# Walking a nanobody across a DUF1697 protein

The surface covered by this nanobody was a patch of strands, bordered by helices and loops, on a DUF1697 domain-containing protein from Lactobacillales. It offered several positively charged side chains, exposed backbone able to form hydrogen bonds, and a small hydrophobic area.

Target sequence: MEPYVIYLRGINVGGKNKIKMIALRAALTAAGFEQVRTYIQSGNIALLSSLPKEKVRTKIEQLLAQKFVLDSELIQVLVLNASLYQAIIAEKPDTFGVKFKDRDYRYEILFPIAVTPDELLEELVVREGVDRVWKGTHALYFRRPGPAHPDYSKTALARIVKKPIYQSITVRNYRTAMKMSEILQALSSRCCKNVKP

Starting nanobody (VHH): EVQLLESGGGLVQPGGSLRLSCAASGFDSDFFELSWVRQAPGKGPEWVSGIIVDSDETYYADSVKGRFTISRDNSKNTLYLQMNSLRAEDTAVYYCARQNEDDFLPVFDYRGQGTLVTVSS

In silico complex, binder last:
């Protein structure tokens, strides 16, 4: 049994691909996945499976197509084994996630699905004083202003949403990424110790 | 299939107060951030205020700081906007919305039908 983090891209977005998390957990459990956990409605899943990563991915893709009425947009499934996920979390920069009293900074991890971190970085037009980006081995770490900031719409992340490369990534904010690391650690402790925090 | 329902709008004189409510129903999971967004006649949407669900941190547009207060009641799954010292430029349809917490989008992907606030002397 291996612990996995699964990120679904494109569910419950813009009033499309509506999936209730209760129904998703039930469908995954009925399909034979164990210890199924979800966090918020954005398709953040942790589970145990004896299947290899690629079979986990295809099984979930088939389940989504069979059990849910989906709009025309493609839902992409990113599967990360525990060792890779925790490596991404461990590689985060020291200042990633730091709160400031007088500034609303938001932090995200950009997870590539079908591109390299270098390719993704090339698509980001980072403006000094607005955005900050750190490249990791497996992901990018991004800081941007929150909605109250006058330069909010100038953030590179807001611009990439309109580009084709956006369909080749999935994005999770700092709180979600850390919460999924915590949930994954709890699953690893019950099954086996494959990944260090 | 509306899951957010705004209420509390109306006609008020400049300097007056209103309290908007947003009832959330049919949700089986938490949201990362809930917001108030307004749209004045002939203008695009304007973000007004937001609250981070897990920490209850609050944020405001400069145009409303010190006049508006966002809050929520977890036991009733309800979001509020207390609007004081209202001005003519606050006239708009007010929506409660959730921001997509993941797969970052600057566009709010769920909102209710809205409630009209008219500030007129």
């Amino acid at each position: 049994m291996e612990p996995y983090v699964i990120y679904l891209r494109g569910i419950n977005v813009g009033g499309k691909n509506k999936i209730k998390m209760i129904a998703l957990r039930a469908a995954l459990t009925a399909a034979g996945f164990e210890q199924v956990r979800t966090y918020i409605q954005s398709g953040n899943i942790a589970l145990l499976s004896s299947l290899p990563k690629e079979k986990v991915r295809t099984k979930i893709e088939q389940l989504l197509a069979q059990k849910f009425v989906l709009d025309s947009e493609l839902i992409q499934v990113l599967v990360l084994n525990a060792s890779l996920y925790q490596a991404i979390i461990a590689e985060k920069p020291d200042t990633f996630g730091v709160k400031f009293k007088d500034r609303d900074y938001r932090y995200e991890i950009l997870f590539p699905i079908a591109v390299t971190p270098d390719e993704l970085l090339e698509e980001l037009v980072v403006r000094e004083g607005v955005d900050r980006v750190w490249k990791g081995t497996h992901a990018l770490y991004f800081r941007r202003p929150g909605p109250a900031h006058p330069d909010y719409s100038k953030t590179a992340l807001a611009r990439i949403v309109k580009k084709p490369i956006y369909q080749s990534i999935t994005v999770r904010n700092y709180r979600t990424a850390m919460k999924m690391s915590e949930i994954l650690q709890a699953l690893s402790s019950r099954c086996c110790k494959n990944v260090k925090p | 299939e509306v899951q957010l329902l705004e209420s509390g709008g109306g006609l008020v004189q400049p300097g007056g107060s209103l309290r908007l409510s947003c009832a959330a129903s049919g949700f089986d999971s938490d949201f990362f951030e809930l917001s108030w967004v307004r749209q004045a006649p002939g203008k695009g949407p304007e973000w007004v205020s937001g609250i981070i669900v897990d920490s209850d941190e609050t944020y405001y547009a400069d145009s409303v700081k010190g006049r508006f207060t966002i809050s929520r009641d977890n036991s009733k799954n309800t979001l509020y906007l207390q609007m004081n010292s209202l001005r003519a430029e606050d006239t708009a349809v007010y929506y409660c919305a959730r921001q997509n917490e993941d797969d970052f989008l600057p566009v709010f992907d769920y909102r209710g039908q809205g409630t009209l606030v008219t500030v007129s002397s």

All structures and binding changes described here were computed, and none was measured. Numbering runs sequentially along each chain and follows no antibody scheme.

At the start, the binder's CDR3 loop placed D102 and D103 against the target strand from T170 to N173, and F104 against the hydrophobic area around target L157. From CDR1 and CDR2, binder E33, D54 and E57 formed salt bridges with target R106, R175 and K99, respectively. Each round made swaps in the template, meaning the best binder so far.

## Round 1: E33D+Y59N

E33D+Y59N ranked lower than the template. Binder E33 had paired with target R106, while Y59 in CDR2 had rested on target D104. Aspartate keeps the charge but shortens the reach, and asparagine lacks the ring. Either loss may explain why no reliable pose emerged.

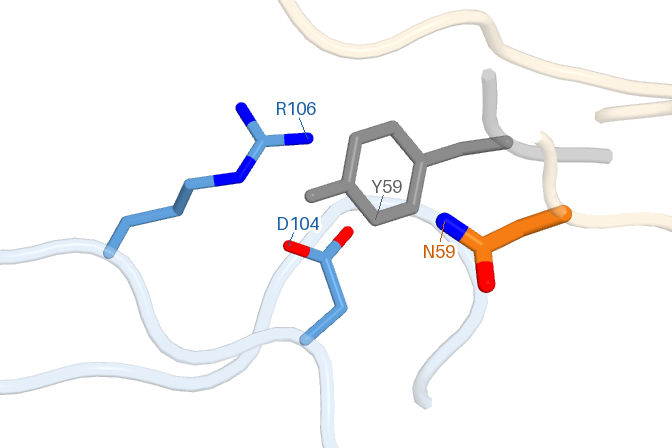
Y59N near target D104 and R106, with the old side chain gray, the new one orange and target residues blue. Throughout, dashed lines are the polar contacts of just the one model drawn; only those that persist from model to model count as bonds in the text.

## Round 2: S29F+D102F

S29F+D102F was computed to be unfavorable. Binder S29 in CDR1 had only grazed the target, but D102 had hydrogen-bonded to target S42, N44 and T176. A phenyl ring cannot make those bonds and needs more room. The variant could not be placed with confidence.

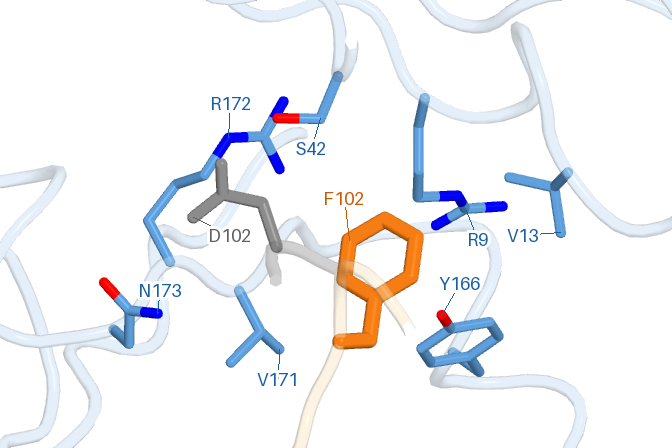
D102F beside target S42, R172 and N173.

## Round 3: F32Y+D103L

F32Y+D103L ranked about level with the template and was not kept. In CDR1, Y32 lay against target N173 and R175, as phenylalanine had. Binder L103 gave up hydrogen bonds to target Y166, T170 and V171 and a salt bridge to R172, packing instead against V13 and Y166. Binder D102 took over the salt bridge, which may have helped balance the exchange.

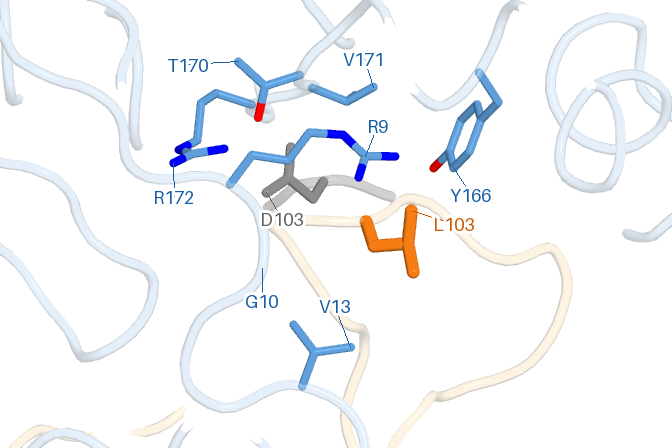
D103L among target V13, Y166, T170, V171 and R172.

## Round 4: Q99E+F104D

By the model, Q99E+F104D was less likely to bind. In CDR3, Q99 had hydrogen-bonded to target Y152, and F104 had nestled among target R144, L157, A158 and V161. No dependable pose remained, perhaps partly because burying a charge against hydrophobic side chains is costly.

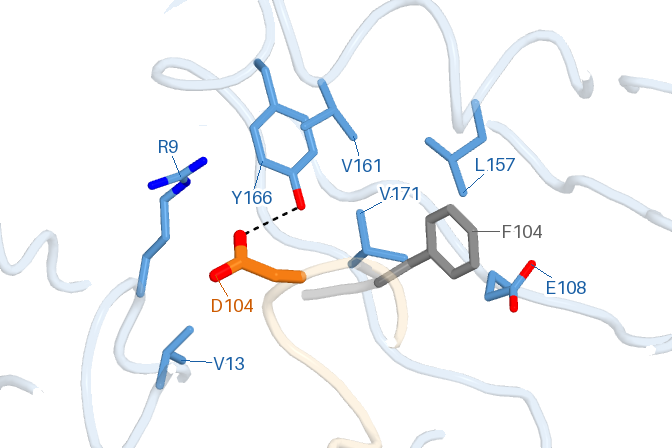
F104D near target L157, V161 and Y166.

## Round 5: F32Y+D102W

F32Y+D102W was inferior by the score, and its placement was uncertain. Binder Y32 had preserved the packing on target N173 and R175 in round 3, so suspicion fell on the tryptophan. It probably fitted poorly where the small aspartate had bonded to target S42, N44 and T176.

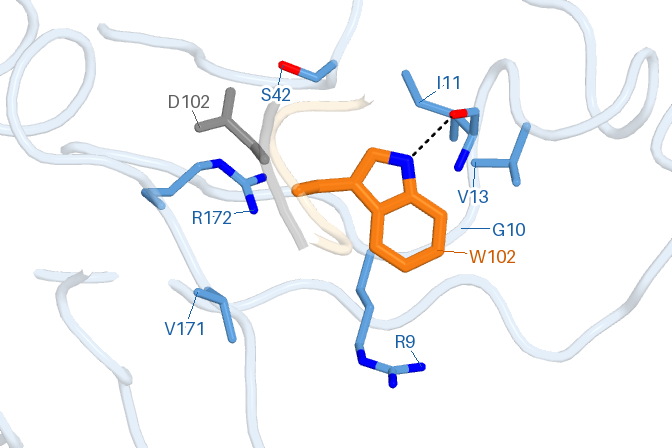
D102W with target V13, S42 and R172.

## Round 6: E33T+E57Q

The model computed E33T+E57Q to be unfavorable. Both swaps neutralized binder acids, one formerly paired with target R106 and the other with target K99. Lost charge pairing could explain the unresolved pose, although the two effects could not be separated.

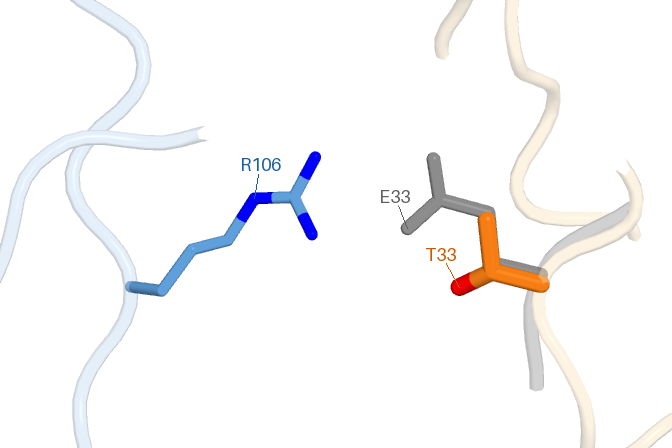
E33T near target R106, with the variant laid onto the template's pose.

## Round 7: F32Y+D102T

With F32Y+D102T, the design ranked lower. Tyrosine retained the ring that had faced target N173 and R175, while threonine removed the carboxylate from beside target S42, N44 and T176. No trustworthy pose showed whether its hydroxyl could replace any of those hydrogen bonds.

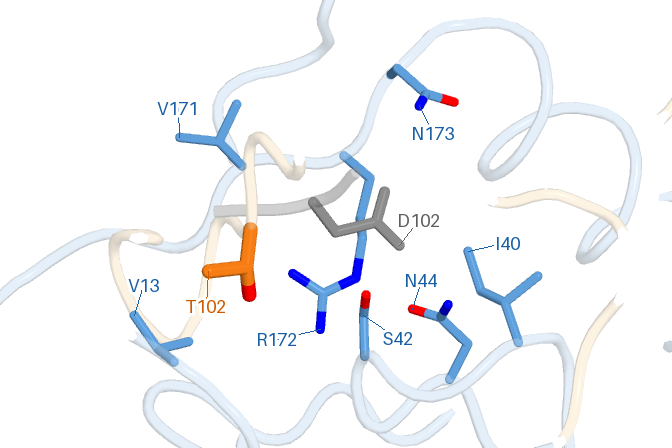
D102T overlaid on the template's pose, near target S42, N44 and R172.

## Round 8: E33G+D103T

E33G+D103T left the nanobody less likely to bind, by the model. Glycine had no side chain to reach target R106, and threonine lacked the charge that had paired with target R172. Losing both salt bridges plausibly contributed to the lack of a settled pose.

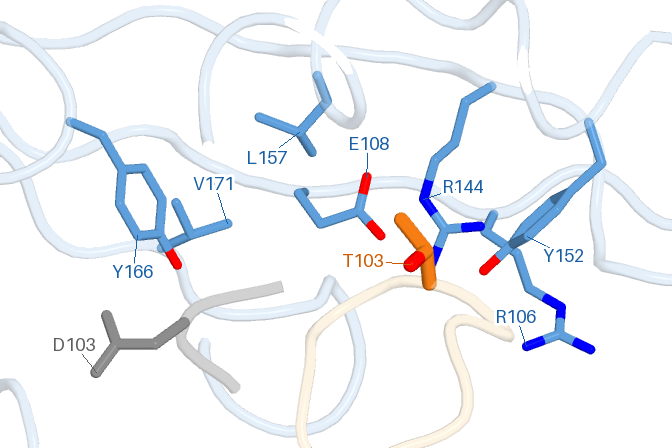
D103T overlaid on the template's pose, with target R144, Y166 and V171.

## Round 9: F31D+F32Y

F31D+F32Y was superior by the score and became the template. In CDR1, F31 had simply leaned on target Q41, whereas D31 hydrogen-bonded to it and packed against both I40 and Q41. The ring at binder position 32 also moved to Q41, leaving target N173 and R175.

A polar partner for the glutamine's amide may have helped, even though binder D102 lost its bonds to target N44 and T176. Neither swap was tested alone, so the gain belonged to the pair.

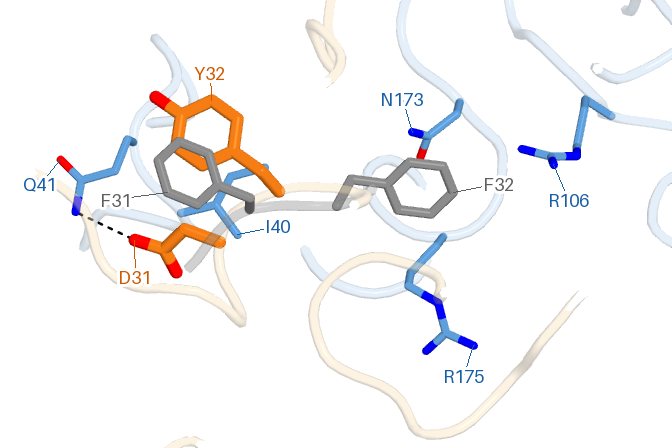
F31D+F32Y with target I40, Q41, N173 and R175.

## Round 10: D31L+F104L

D31L+F104L ranked far lower than the new template, without a convincing pose. Binder L31 could not reproduce the side-chain hydrogen bond to target Q41. Binder L104 stayed hydrophobic but lacked the flat ring that had covered target R144, L157 and A158, so shape may also have mattered.

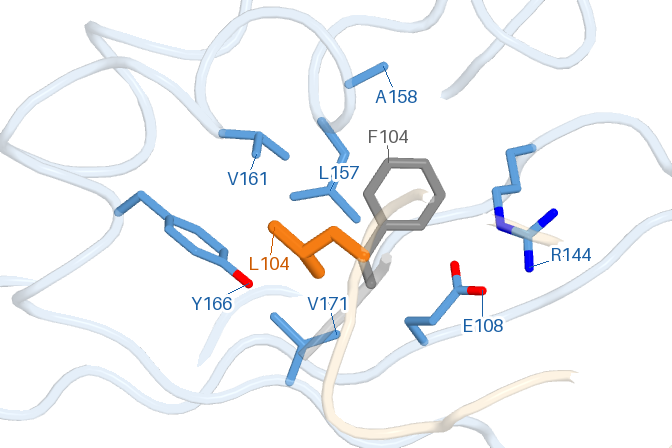
F104L among target R144, L157 and A158.

## Round 11: S55Y+L105F

S55Y+L105F was computed to be strongly unfavorable. In CDR2, S55 had only brushed target R175, and in CDR3, L105 had sat against target V13. Two larger rings may have crowded the interface, but the structure was too uncertain to tell.

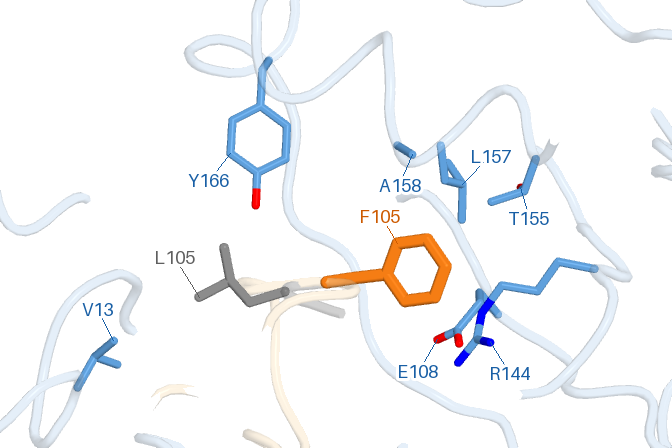
L105F with target V13, L157 and Y166.

## Round 12: S55D+D102F

By the score, S55D+D102F was far inferior. An acid near target R175 looked chemically reasonable, but phenylalanine could not keep binder D102's hydrogen bond to target S42 or its salt bridge to R172. As in rounds 2 and 5, an aromatic residue here coincided with an unreliable pose.

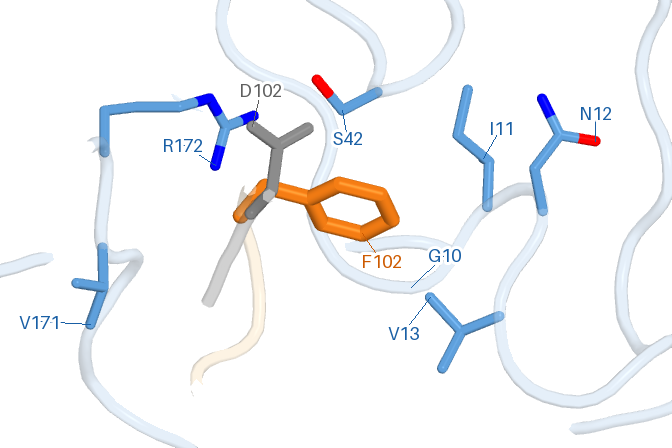
D102F near target V13, S42 and R172.

## Round 13: E33R+D54T

The model made E33R+D54T much less likely to bind. Binder R33 put a positive charge where glutamate had paired with target R106, suggesting repulsion. The other swap replaced the aspartate that had hydrogen-bonded to target Y39. No clear binding arrangement was found.

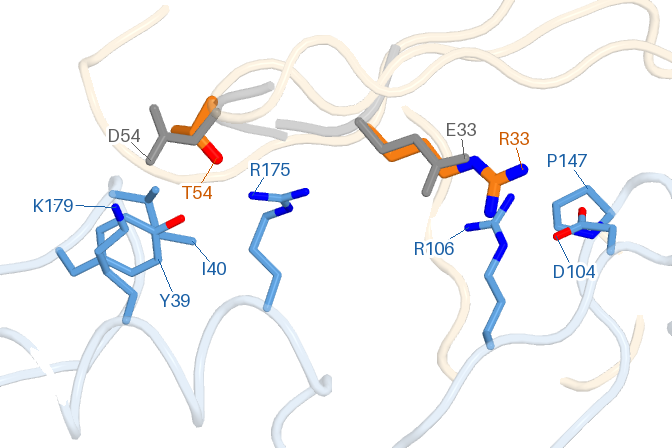
E33R+D54T laid onto the template's pose, near target Y39, R106 and R175.

## Round 14: N100S+F104E

N100S+F104E ranked much lower, and its position on the target was doubtful. Binder N100 had scarcely met target N12 and V13, whereas F104 had packed against target R144, L157 and A158. Trading that ring for a charge seemed the likelier cause.

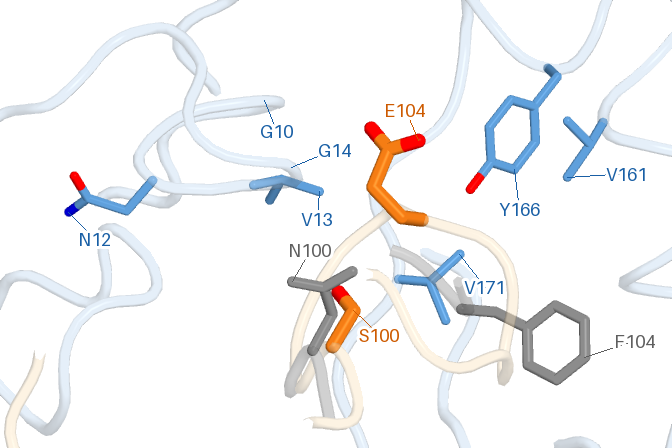
N100S+F104E with target N12, V13, V161 and Y166.

## Round 15: D31F+P106D

D31F+P106D came out far inferior by the score. Restoring binder F31 removed the side chain bonded to target Q41. Binder P106 had made little contact with target Y152, but proline restricts the backbone and may have supported CDR3's shape. There was no firm pose to test either idea.

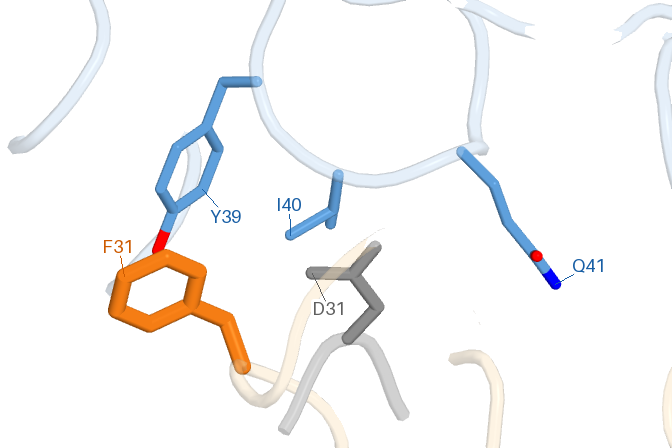
D31F beside target Y39, I40 and Q41.

## Round 16: D103M+D109Y

D103M+D109Y was computed to be highly unfavorable. Binder M103 packed against target V13 but lost the aspartate's links to Y166, T170, V171 and R172. Further along CDR3, D109 had touched target G14, while Y109 found no steady partner.

Binder E101 gained a hydrogen bond to target T176, but D102 lost its bond to target S42 and its packing on R172. Since leucine at 103 had been tolerated in round 3, this wider disturbance may have mattered more than losing the aspartate alone.

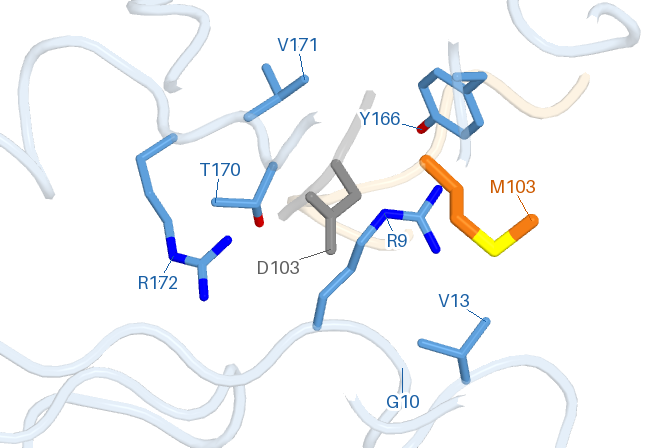
D103M among target V13, T170, V171 and R172.

## Round 17: I52R+D102T

I52R+D102T ranked far higher and became the template. In CDR2, I52 had hardly reached the target. The longer R52 formed a salt bridge with target D104 and lay against target R106, despite their like charges. Binder T102 kept the packing on target S42 and R172 without the aspartate's hydrogen bond or salt bridge.

The pose also shifted. Binder G26 hydrogen-bonded through its backbone to target Q41, while binder Y32 met target I40 and bonded to the backbone of Q41. Binder D31 and Y32 stopped packing on Q41, and D54 lost its bond to target Y39. Because D102T had been part of a lower-ranked pair in round 7, its fit probably depended on R52, D31 or the new pose.

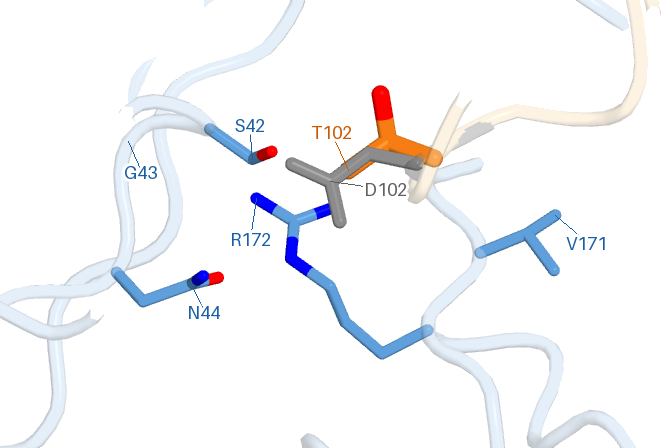
D102T beside target S42, N44 and R172.

## Round 18: D103Y+F104D

D103Y+F104D was far less likely to bind, by the model. Binder Y103 gained a hydrogen bond to target R144 and kept its backbone bond to Y166, but lost those to T170 and V171. The aspartate replacing binder F104 lay against target R9 instead of L157, and binder Y59 lost contact with target A148. The new contacts apparently did not repay the lost strand bonds and hydrophobic packing.

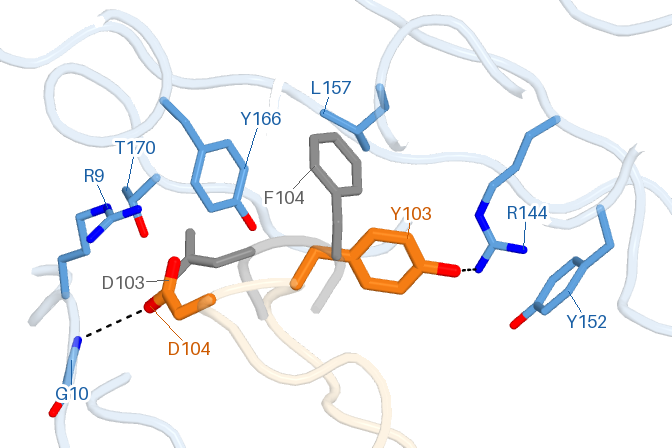
D103Y+F104D with target R9, R144, L157 and T170.

## What this target wants from a binder

The best design came from round 17 and carried F31D+F32Y+I52R+D102T. It ranked far higher than the start, with moderate confidence in its predicted interface.

Final sequence: EVQLLESGGGLVQPGGSLRLSCAASGFDSDDYELSWVRQAPGKGPEWVSGIRVDSDETYYADSVKGRFTISRDNSKNTLYLQMNSLRAEDTAVYYCARQNETDFLPVFDYRGQGTLVTVSS

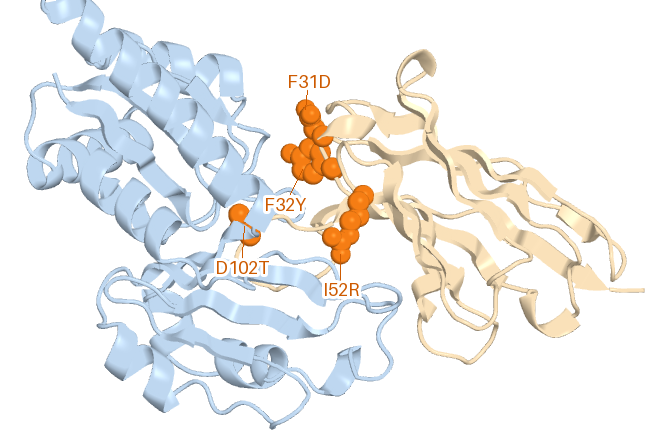
The final complex, with the target pale blue, the binder pale orange and side chains that differ from the start as orange spheres.

Swaps always came in pairs, so preferences at single positions remained inferences. In CDR3, the predictions favored a small polar residue at 102 beside target S42 and R172, with threonine succeeding only in the final setting. They also favored aspartate at 103, bonded along target T170 and V171, although leucine was tolerated once, and phenylalanine at 104 against target L157.

In CDR1 and CDR2, they favored matched charges: binder E33 with target R106, R52 with target D104, and E57 with target K99. Near target I40 and Q41, they preferred binder D31 and Y32 together, with the tyrosine's ring and hydrogen bonds providing the pair's final contacts.

The changes to avoid, according to the predictions, were aromatic bulk at binder position 102, an acid or leucine at 104, and any shortening, neutralizing or reversal of the acid at 33.